The starting design is a helical minibinder of 82 residues, modelled against an integrase from Escherichia coli; the target sequence may be a single domain of that protein. Every structure and every effect on binding described here is computed, not measured.

Target sequence: MDHYCTVSDTKEADYVLYDGDGLELLIKSSGSKIWQFRYIRPVTKKRAKKSIGPYPSVTLADARNYRAESRSLLAKQIDPQEHQQEQLRSSLEAKTNTFQLVAER

Starting design: DAIERFMRLFASFPFFGDGLDYFEDDEEFREFVELFRSVDSEEARERFKEHMRATHPDLPDEDIEALADNHFRHVVERAERA

Computed backbone of the complex, before any changes:
Amino acid sequence: MDHYCTVSDTKEADYVLYDGDGLELLIKSSGSKIWQFRYIRPVTKKRAKKSIGPYPSVTLADARNYRAESRSLLAKQIDPQEHQQEQLRSSLEAKTNTFQLVAER
Amino acid sequence: DAIERFMRLFASFPFFGDGLDYFEDDEEFREFVELFRSVDSEEARERFKEHMRATHPDLPDEDIEALADNHFRHVVERAERA
């Protein structure tokens, strides 16, 4: 392997591969690889980062699908993380309603 | 090694959702453009892939090809706009 960044520096192996439009693969020195999606929140205009999941459990194709869905939401001024949280909330309510078919929430 | 310096510059920058405009200052971006212009971009891309294969055997060639091509495409596009 190589010496660049190797003067016993803690940052030598952490880096990203940018796949475009906010999608990046974070490659950690430990060998762990994590898909991340960076974007600008539509309302607050603040930088945001969404951790998608680890490689290879999340494949390149999976990560690109998340990017495509997230970019589509952003084009509609919808924050992907808020949308994901709303989908999780709706999914949990559906499971609760399935378990308690006549109960109201 | 210009390619290793090139990769180190990328590892030190945060990336963002809209492109490469998050270089922290113009001097870092200008240094990056100079490094990019000092190397053959095709050779740099192929050497980067060889480095990835040697250091990350868990990445199949298909993924390395796709990620490296897009990584360098954005680099080239940004450098040409400068």

The binder's first, third and fourth helices and their loops lie against a set of target strands. Binder Phe48, Met52 and Leu67 gather around target Leu17, while binder His71 hydrogen-bonds to the backbone of target Tyr18. Polar links join binder Asp58 to target Lys33, binder Asp63 to target Tyr55, and binder Asn70 to target Asp19. All substitutions are in the binder, and each round is compared with the parent sequence, the best design up to that point.

Round 1 combines R8P, L20A, P60G and H71T, and due to these the predicted interaction is severely undermined. No reliable pose emerges. In the parent, Arg8 touches target Tyr4, and Leu20 and His71 engage target Tyr18. Proline may disrupt the first helix, but the four effects cannot be separated.

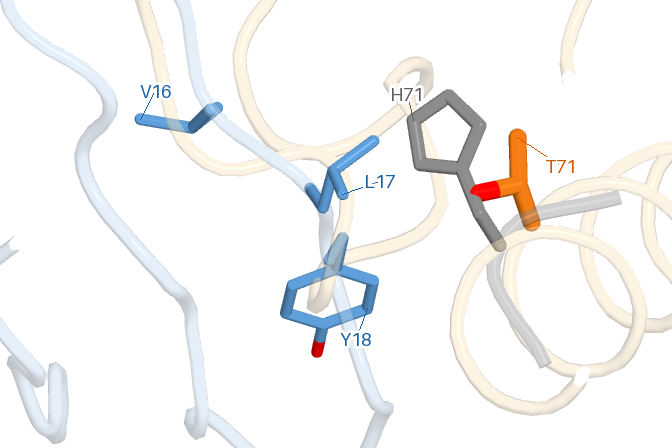
H71T overlaid on the parent's pose near target Val16, Leu17 and Tyr18, with the old side chain gray, the new one orange and target residues blue. Throughout, dashed lines are the polar contacts of just the one model drawn; the text goes by what most predictions agree on, which may be fewer bonds.

Round 2 brings T55S and D58I, and according to the prediction this variant binds far worse than the parent sequence. Its placement is uncertain. Binder Thr55 has no stable contact to lose, whereas Asp58 forms a salt bridge with target Lys33 that isoleucine cannot make, so the missing charge is the likelier cause.

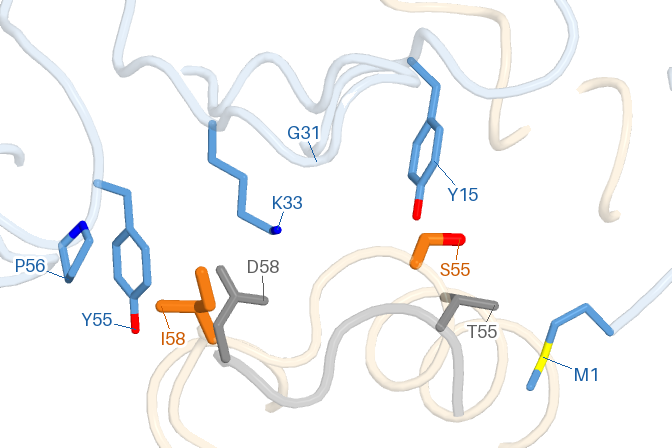
D58I and T55S overlaid on the parent's pose near target Tyr15, Lys33 and Tyr55.

In round 3, with F15Y and T55E in place, predicted binding falls. Binder Phe15 rests against target Val16 and Tyr18 in the parent. The substitutions add a hydroxyl there and a charge at position 55, but the model is too uncertain to show which is unwelcome.

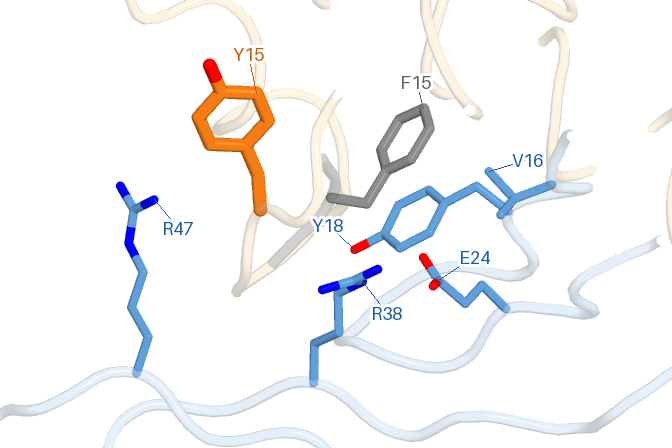
F15Y with target Val16, Tyr18 and Arg38.

After Y22K, M52F, L67F and H74F in round 4, the modelled interface is plausibly less stable. The variant has no dependable pose. Binder Met52 and Leu67 both meet target Leu17 in the parent, and rigid rings may crowd that space. Lysine also brings a positive charge where binder Tyr22 lay against target Arg47.

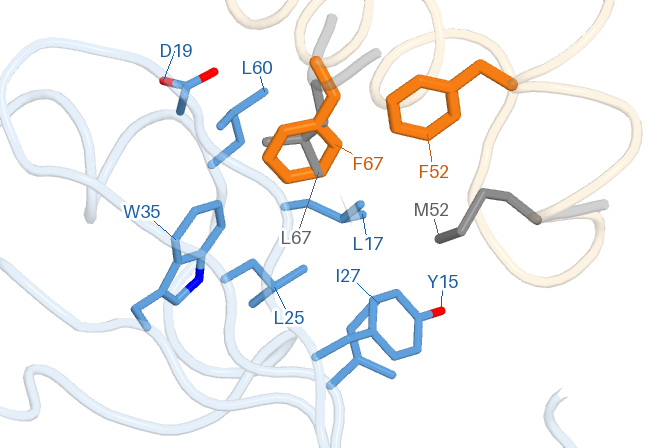
L67F and M52F with target Tyr15, Leu17, Ile27 and Trp35.

Relative to the parent sequence, A11M and P60G in round 5 seem to favor complex formation in the model. Methionine keeps alanine's contact with target Tyr15 and offers more nonpolar surface. Binder Pro60 only grazed target Tyr55, whereas Gly60 hydrogen-bonds to it through the backbone, perhaps helped by a freer loop. The pose shifts, and binder Asp18 gains a salt bridge to target Arg47. Both substitutions are carried forward.

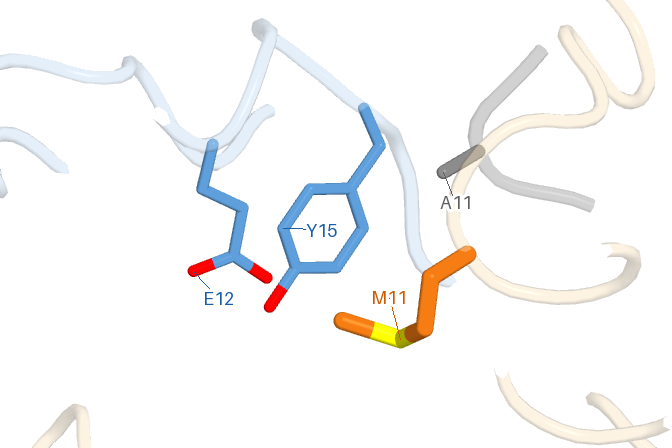
A11M near target Glu12 and Tyr15, with the old binder overlaid on the new pose.

Introduce M11T and D58L, as round 6 does, and the result is a steep decline in predicted binding. No pose can be trusted. Threonine shortens the side chain facing target Tyr15, and leucine removes the charge paired with target Lys33. The echo of round 2 suggests that a hydrophobic residue is a poor replacement for binder Asp58.

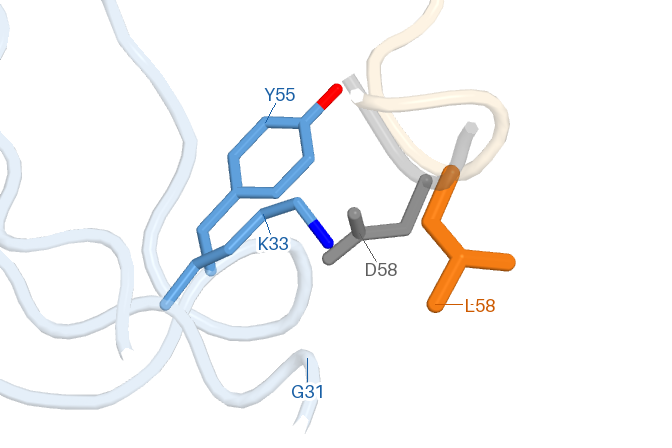
D58L with target Gly31, Lys33 and Tyr55.

Due to I3L, P14L, T55H and H71T in round 7, the predicted interaction is reinforced. Binder Pro14 had no lasting contact, but Leu14 lies against target Tyr15 and Tyr18 and forms a backbone hydrogen bond with target Val16. Unlike proline, leucine has an amide hydrogen to offer a strand edge, which may explain the gain. Binder Thr71 preserves the bonds to the backbone of target Tyr18, while Leu3 and His55 make no steady contact. All four are retained.

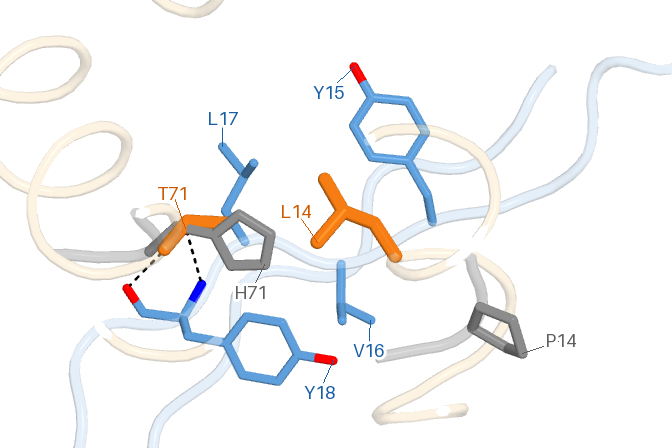
H71T and P14L with target Tyr15, Val16, Leu17 and Tyr18.

According to the prediction, the G17R and V76R variant of round 8 binds better than the parent sequence. The contacts do little to explain this. Binder Arg17 merely brushes target Val16 and Tyr18, losing glycine's backbone bond to the latter, and position 76 stays out of contact. Binder Phe15 newly reaches target Val7. Both arginines are kept.

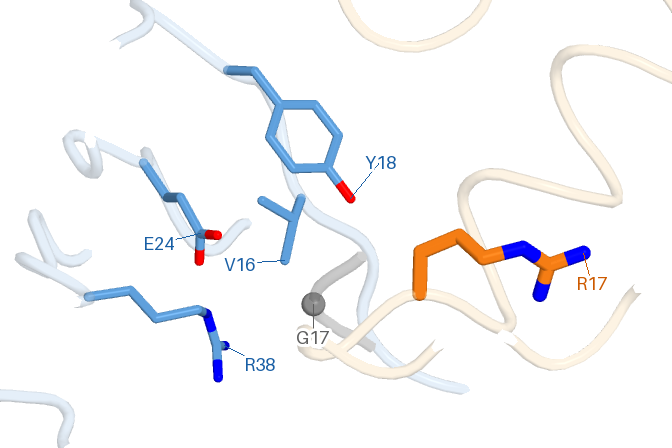
G17R with target Val16, Tyr18, Glu24 and Arg38.

With L59V, D63Y, N70R and T71S in place in round 9, predicted binding falls sharply. The binder cannot be placed with confidence. In the parent these positions contact target Lys33, Tyr55, Asp19 and Tyr18, largely through hydrogen bonds, so much of the polar network is altered at once.

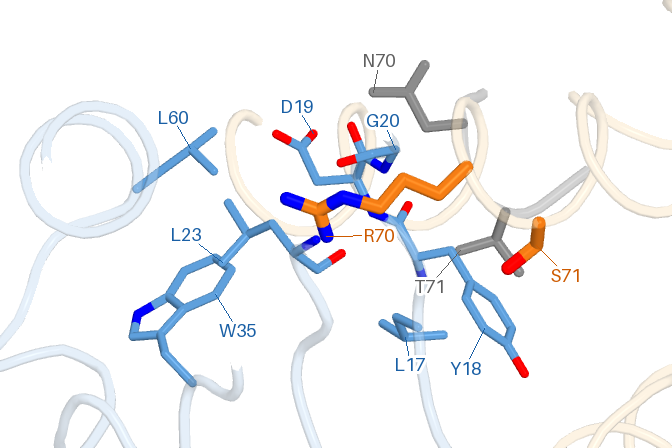
N70R and T71S overlaid on the parent's pose near target Tyr18, Asp19 and Trp35.

The modelled interface after A66T and L67V, in round 10, is plausibly much less stable. Again the pose is unresolved. Binder Ala66 is only marginally in contact, but Leu67 sits against target Leu17, Asp19 and Trp35. Valine may be too short for that site, and both new residues are β-branched, which tends to weaken a helix.

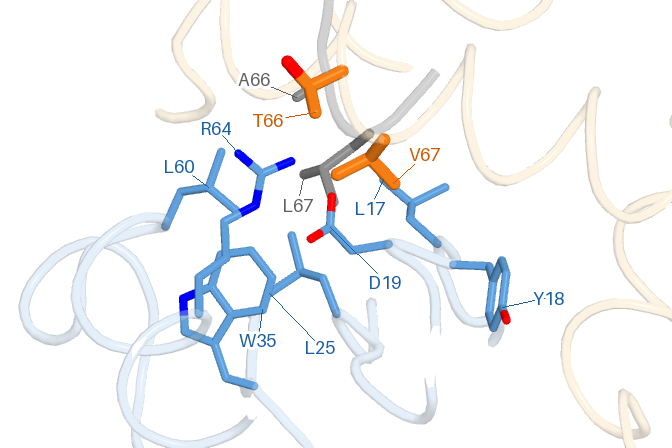
L67V and A66T with target Leu17, Asp19, Trp35 and Leu60.

In round 11, F15A and S41V seem to favor predicted complex formation relative to the parent sequence. Binder Phe15 contacted target Val7, Ala13, Asp14 and Tyr15, whereas alanine hardly reaches the last two. The pose shifts, and neighboring binder Phe16 now meets target Asp14 and Val16, bonding to the backbone of Asp14. Removing the ring may allow this rearrangement, though an indirect effect of Val41, which makes no stable contact, is possible. Both join the parent sequence.

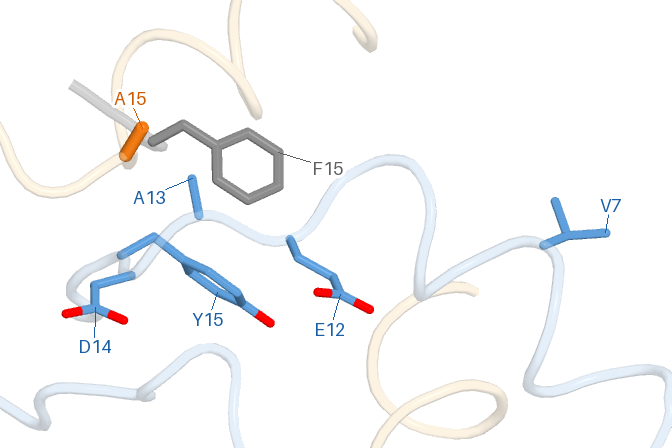
F15A with target Val7, Ala13, Asp14 and Tyr15.

Round 12 introduces D18E, L59V, N70K and T71Q, and what follows is a decline in predicted binding. Binder Glu18 adds a salt bridge to target Arg47 alongside the one to Arg38, and Val59 keeps leucine's partners. However, binder Lys70 loses the hydrogen bond to target Asp19 and approaches the like charge of target Arg64, while Gln71 gives up the backbone-to-backbone bond with target Tyr18. These costs probably outweigh the added ion pair.

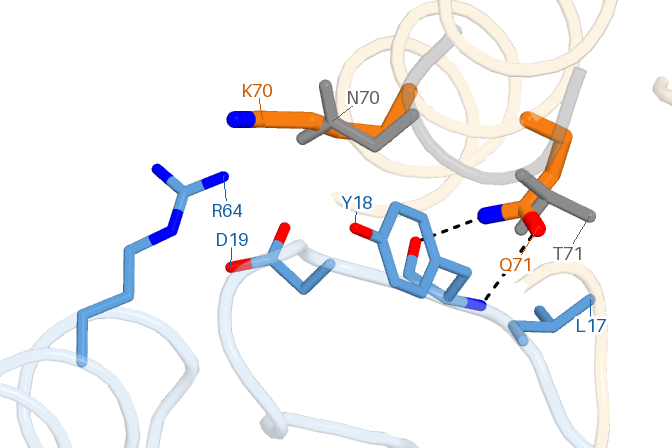
N70K and T71Q with target Leu17, Tyr18, Asp19 and Arg64.

Due to L20A, G60L, D63E and H74G in round 13, the predicted interaction is undermined. Binder Glu63 retains aspartate's contacts, and position 20 has no steady partner before or after. The likelier causes are Leu60, which loses glycine's backbone bond to target Tyr55, and Gly74, which removes the ring resting on target Tyr18.

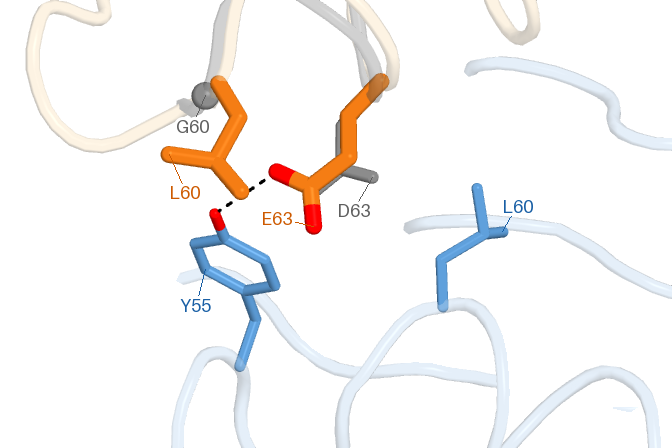
D63E and G60L with target Tyr55 and Leu60.

Round 14 tests L14A and L67I, and the prediction is that this variant binds far worse than the parent sequence. The pose moves. Binder Ala14 loses the contacts with target Tyr15 and Tyr18 and the backbone bond to target Val16. Binder Ile67 only skims target Leu17, Asp19 and Trp35, where leucine fitted closely, suggesting that shape matters as well as hydrophobicity.

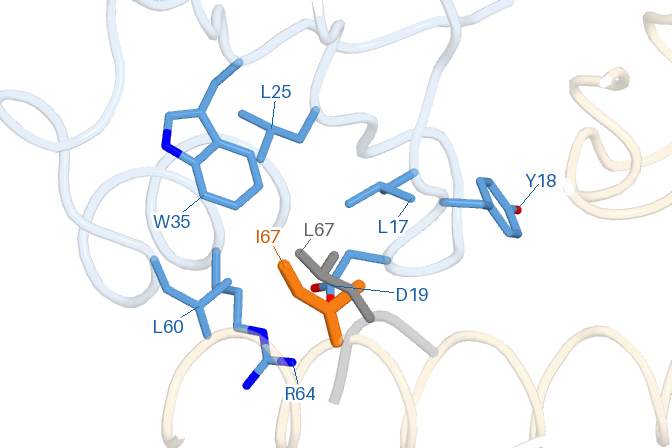
L67I with target Leu17, Asp19, Trp35 and Leu60.

With D21E and N70Y in place in round 15, predicted binding drops steeply. Binder Asp21 had a salt bridge to target Arg47, which glutamate does not maintain. Binder Tyr70 lies against target Tyr18 instead of hydrogen-bonding to target Asp19. The pose shifts and the backbone bonds of binder Leu14 and Phe16 disappear, so the new aromatic contact appears to be a poor exchange.

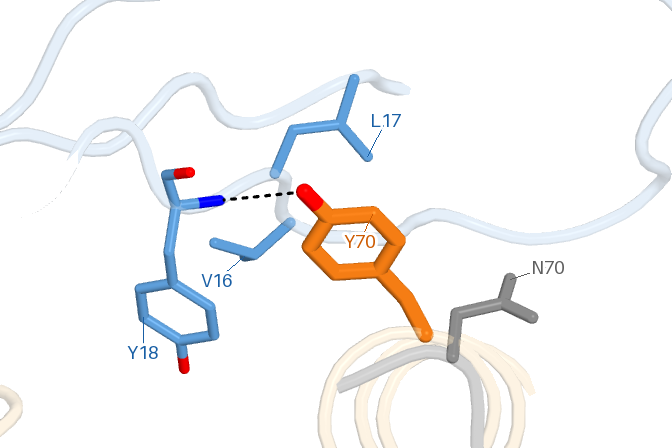
N70Y near target Val16, Leu17 and Tyr18, with the old binder overlaid on the new pose.

After A15I and D63Y in round 16, the modelled interface is plausibly far less stable. Binder Ile15 reaches target Cys5, Thr10 and Ala13, which alanine did not, while binder Phe16 loses its contacts. Binder Tyr63 still touches target Tyr55 and Leu60 but lacks aspartate's hydrogen bond to Tyr55. Nonpolar contact evidently fails to compensate, although neither substitution is isolated.

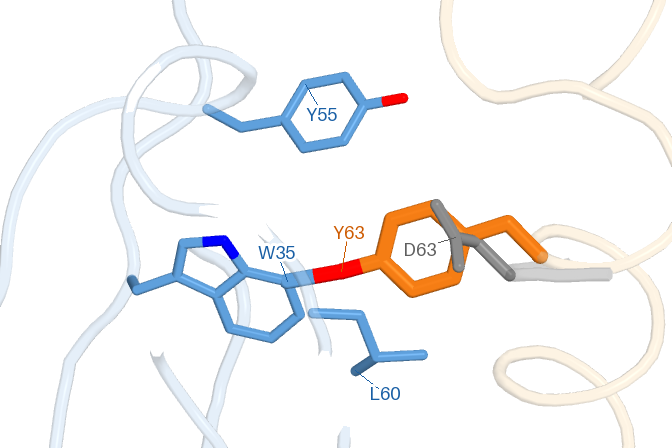
D63Y with target Trp35, Tyr55 and Leu60.

Relative to the parent sequence, R45K and H74F in round 17 seem to leave predicted complex formation unaffected. Binder position 45 remains out of contact, and Phe74 rests on target Tyr18 as histidine did, suggesting that either ring serves. The contacts of binder Phe16 vanish here without evident cost. The parent is unchanged.

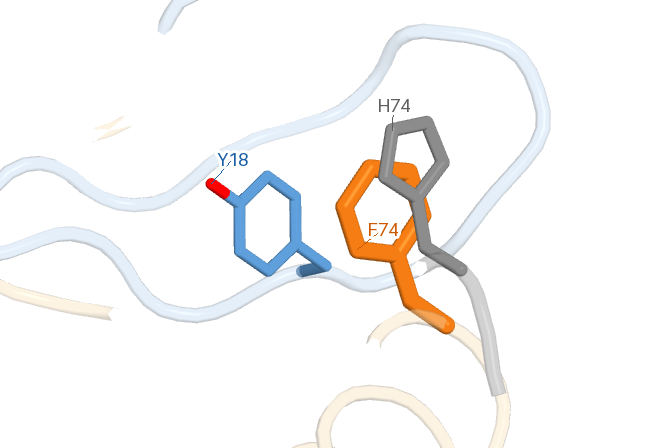
H74F with target Tyr18.

Introduce A2M and F10L in round 18, and the outcome is an improvement in predicted binding. Neither position has a steady target contact before or after, so any effect is presumably indirect. Binder Arg17 and Asp18 gain backbone hydrogen bonds to target Arg38, and binder Tyr22 settles against target Arg47, while Phe16 lets go. Both substitutions are kept.

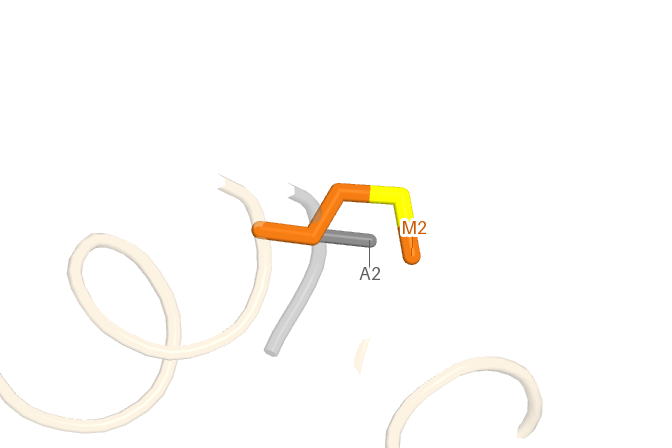
A2M, with no target residue close enough to be drawn.

This variant is the best overall, with a confidently modelled interface and far better predicted binding than the start. It carries A2M, I3L, F10L, A11M, P14L, F15A, G17R, S41V, T55H, P60G, H71T and V76R.

Final design: DMLERFMRLLMSFLAFRDGLDYFEDDEEFREFVELFRSVDVEEARERFKEHMRAHHPDLGDEDIEALADNTFRHVRERAERA

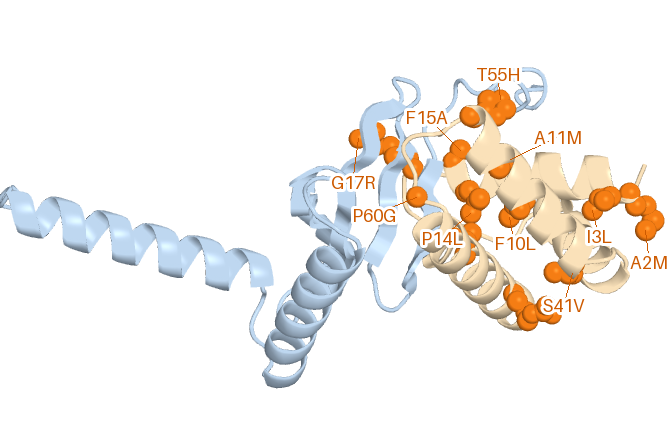
The final complex, with the target pale blue, the binder pale orange and side chains that differ from the start as orange spheres.

Because every round changes several residues, the preferences of individual positions are inferred. The predictions favor a binder that covers the target strand from Tyr15 to Asp19 with nonpolar side chains and hydrogen-bonds to its backbone. Binder Met11 and Leu14 cover target Tyr15, Phe48 and Met52 meet target Leu17, and Leu67 fits between target Leu17 and Trp35. Binder Leu14 and Thr71 supply backbone bonds to target Val16 and Tyr18, and a ring at binder position 74 rests on Tyr18. Around this core, the predictions favor binder His56 and an acidic Asp58 at target Lys33, a flexible Gly60 and a hydrogen-bonding Asp63 at target Tyr55, and a small, neutral Asn70 at target Asp19.

The binder features to avoid, on the same predictions, are hydrophobic residues at 58, tyrosine at 63, long basic or aromatic side chains at 70, and β-branched or aromatic replacements for Leu67. Leucine appears preferable to proline or alanine at 14, whereas position 15 seems best left small.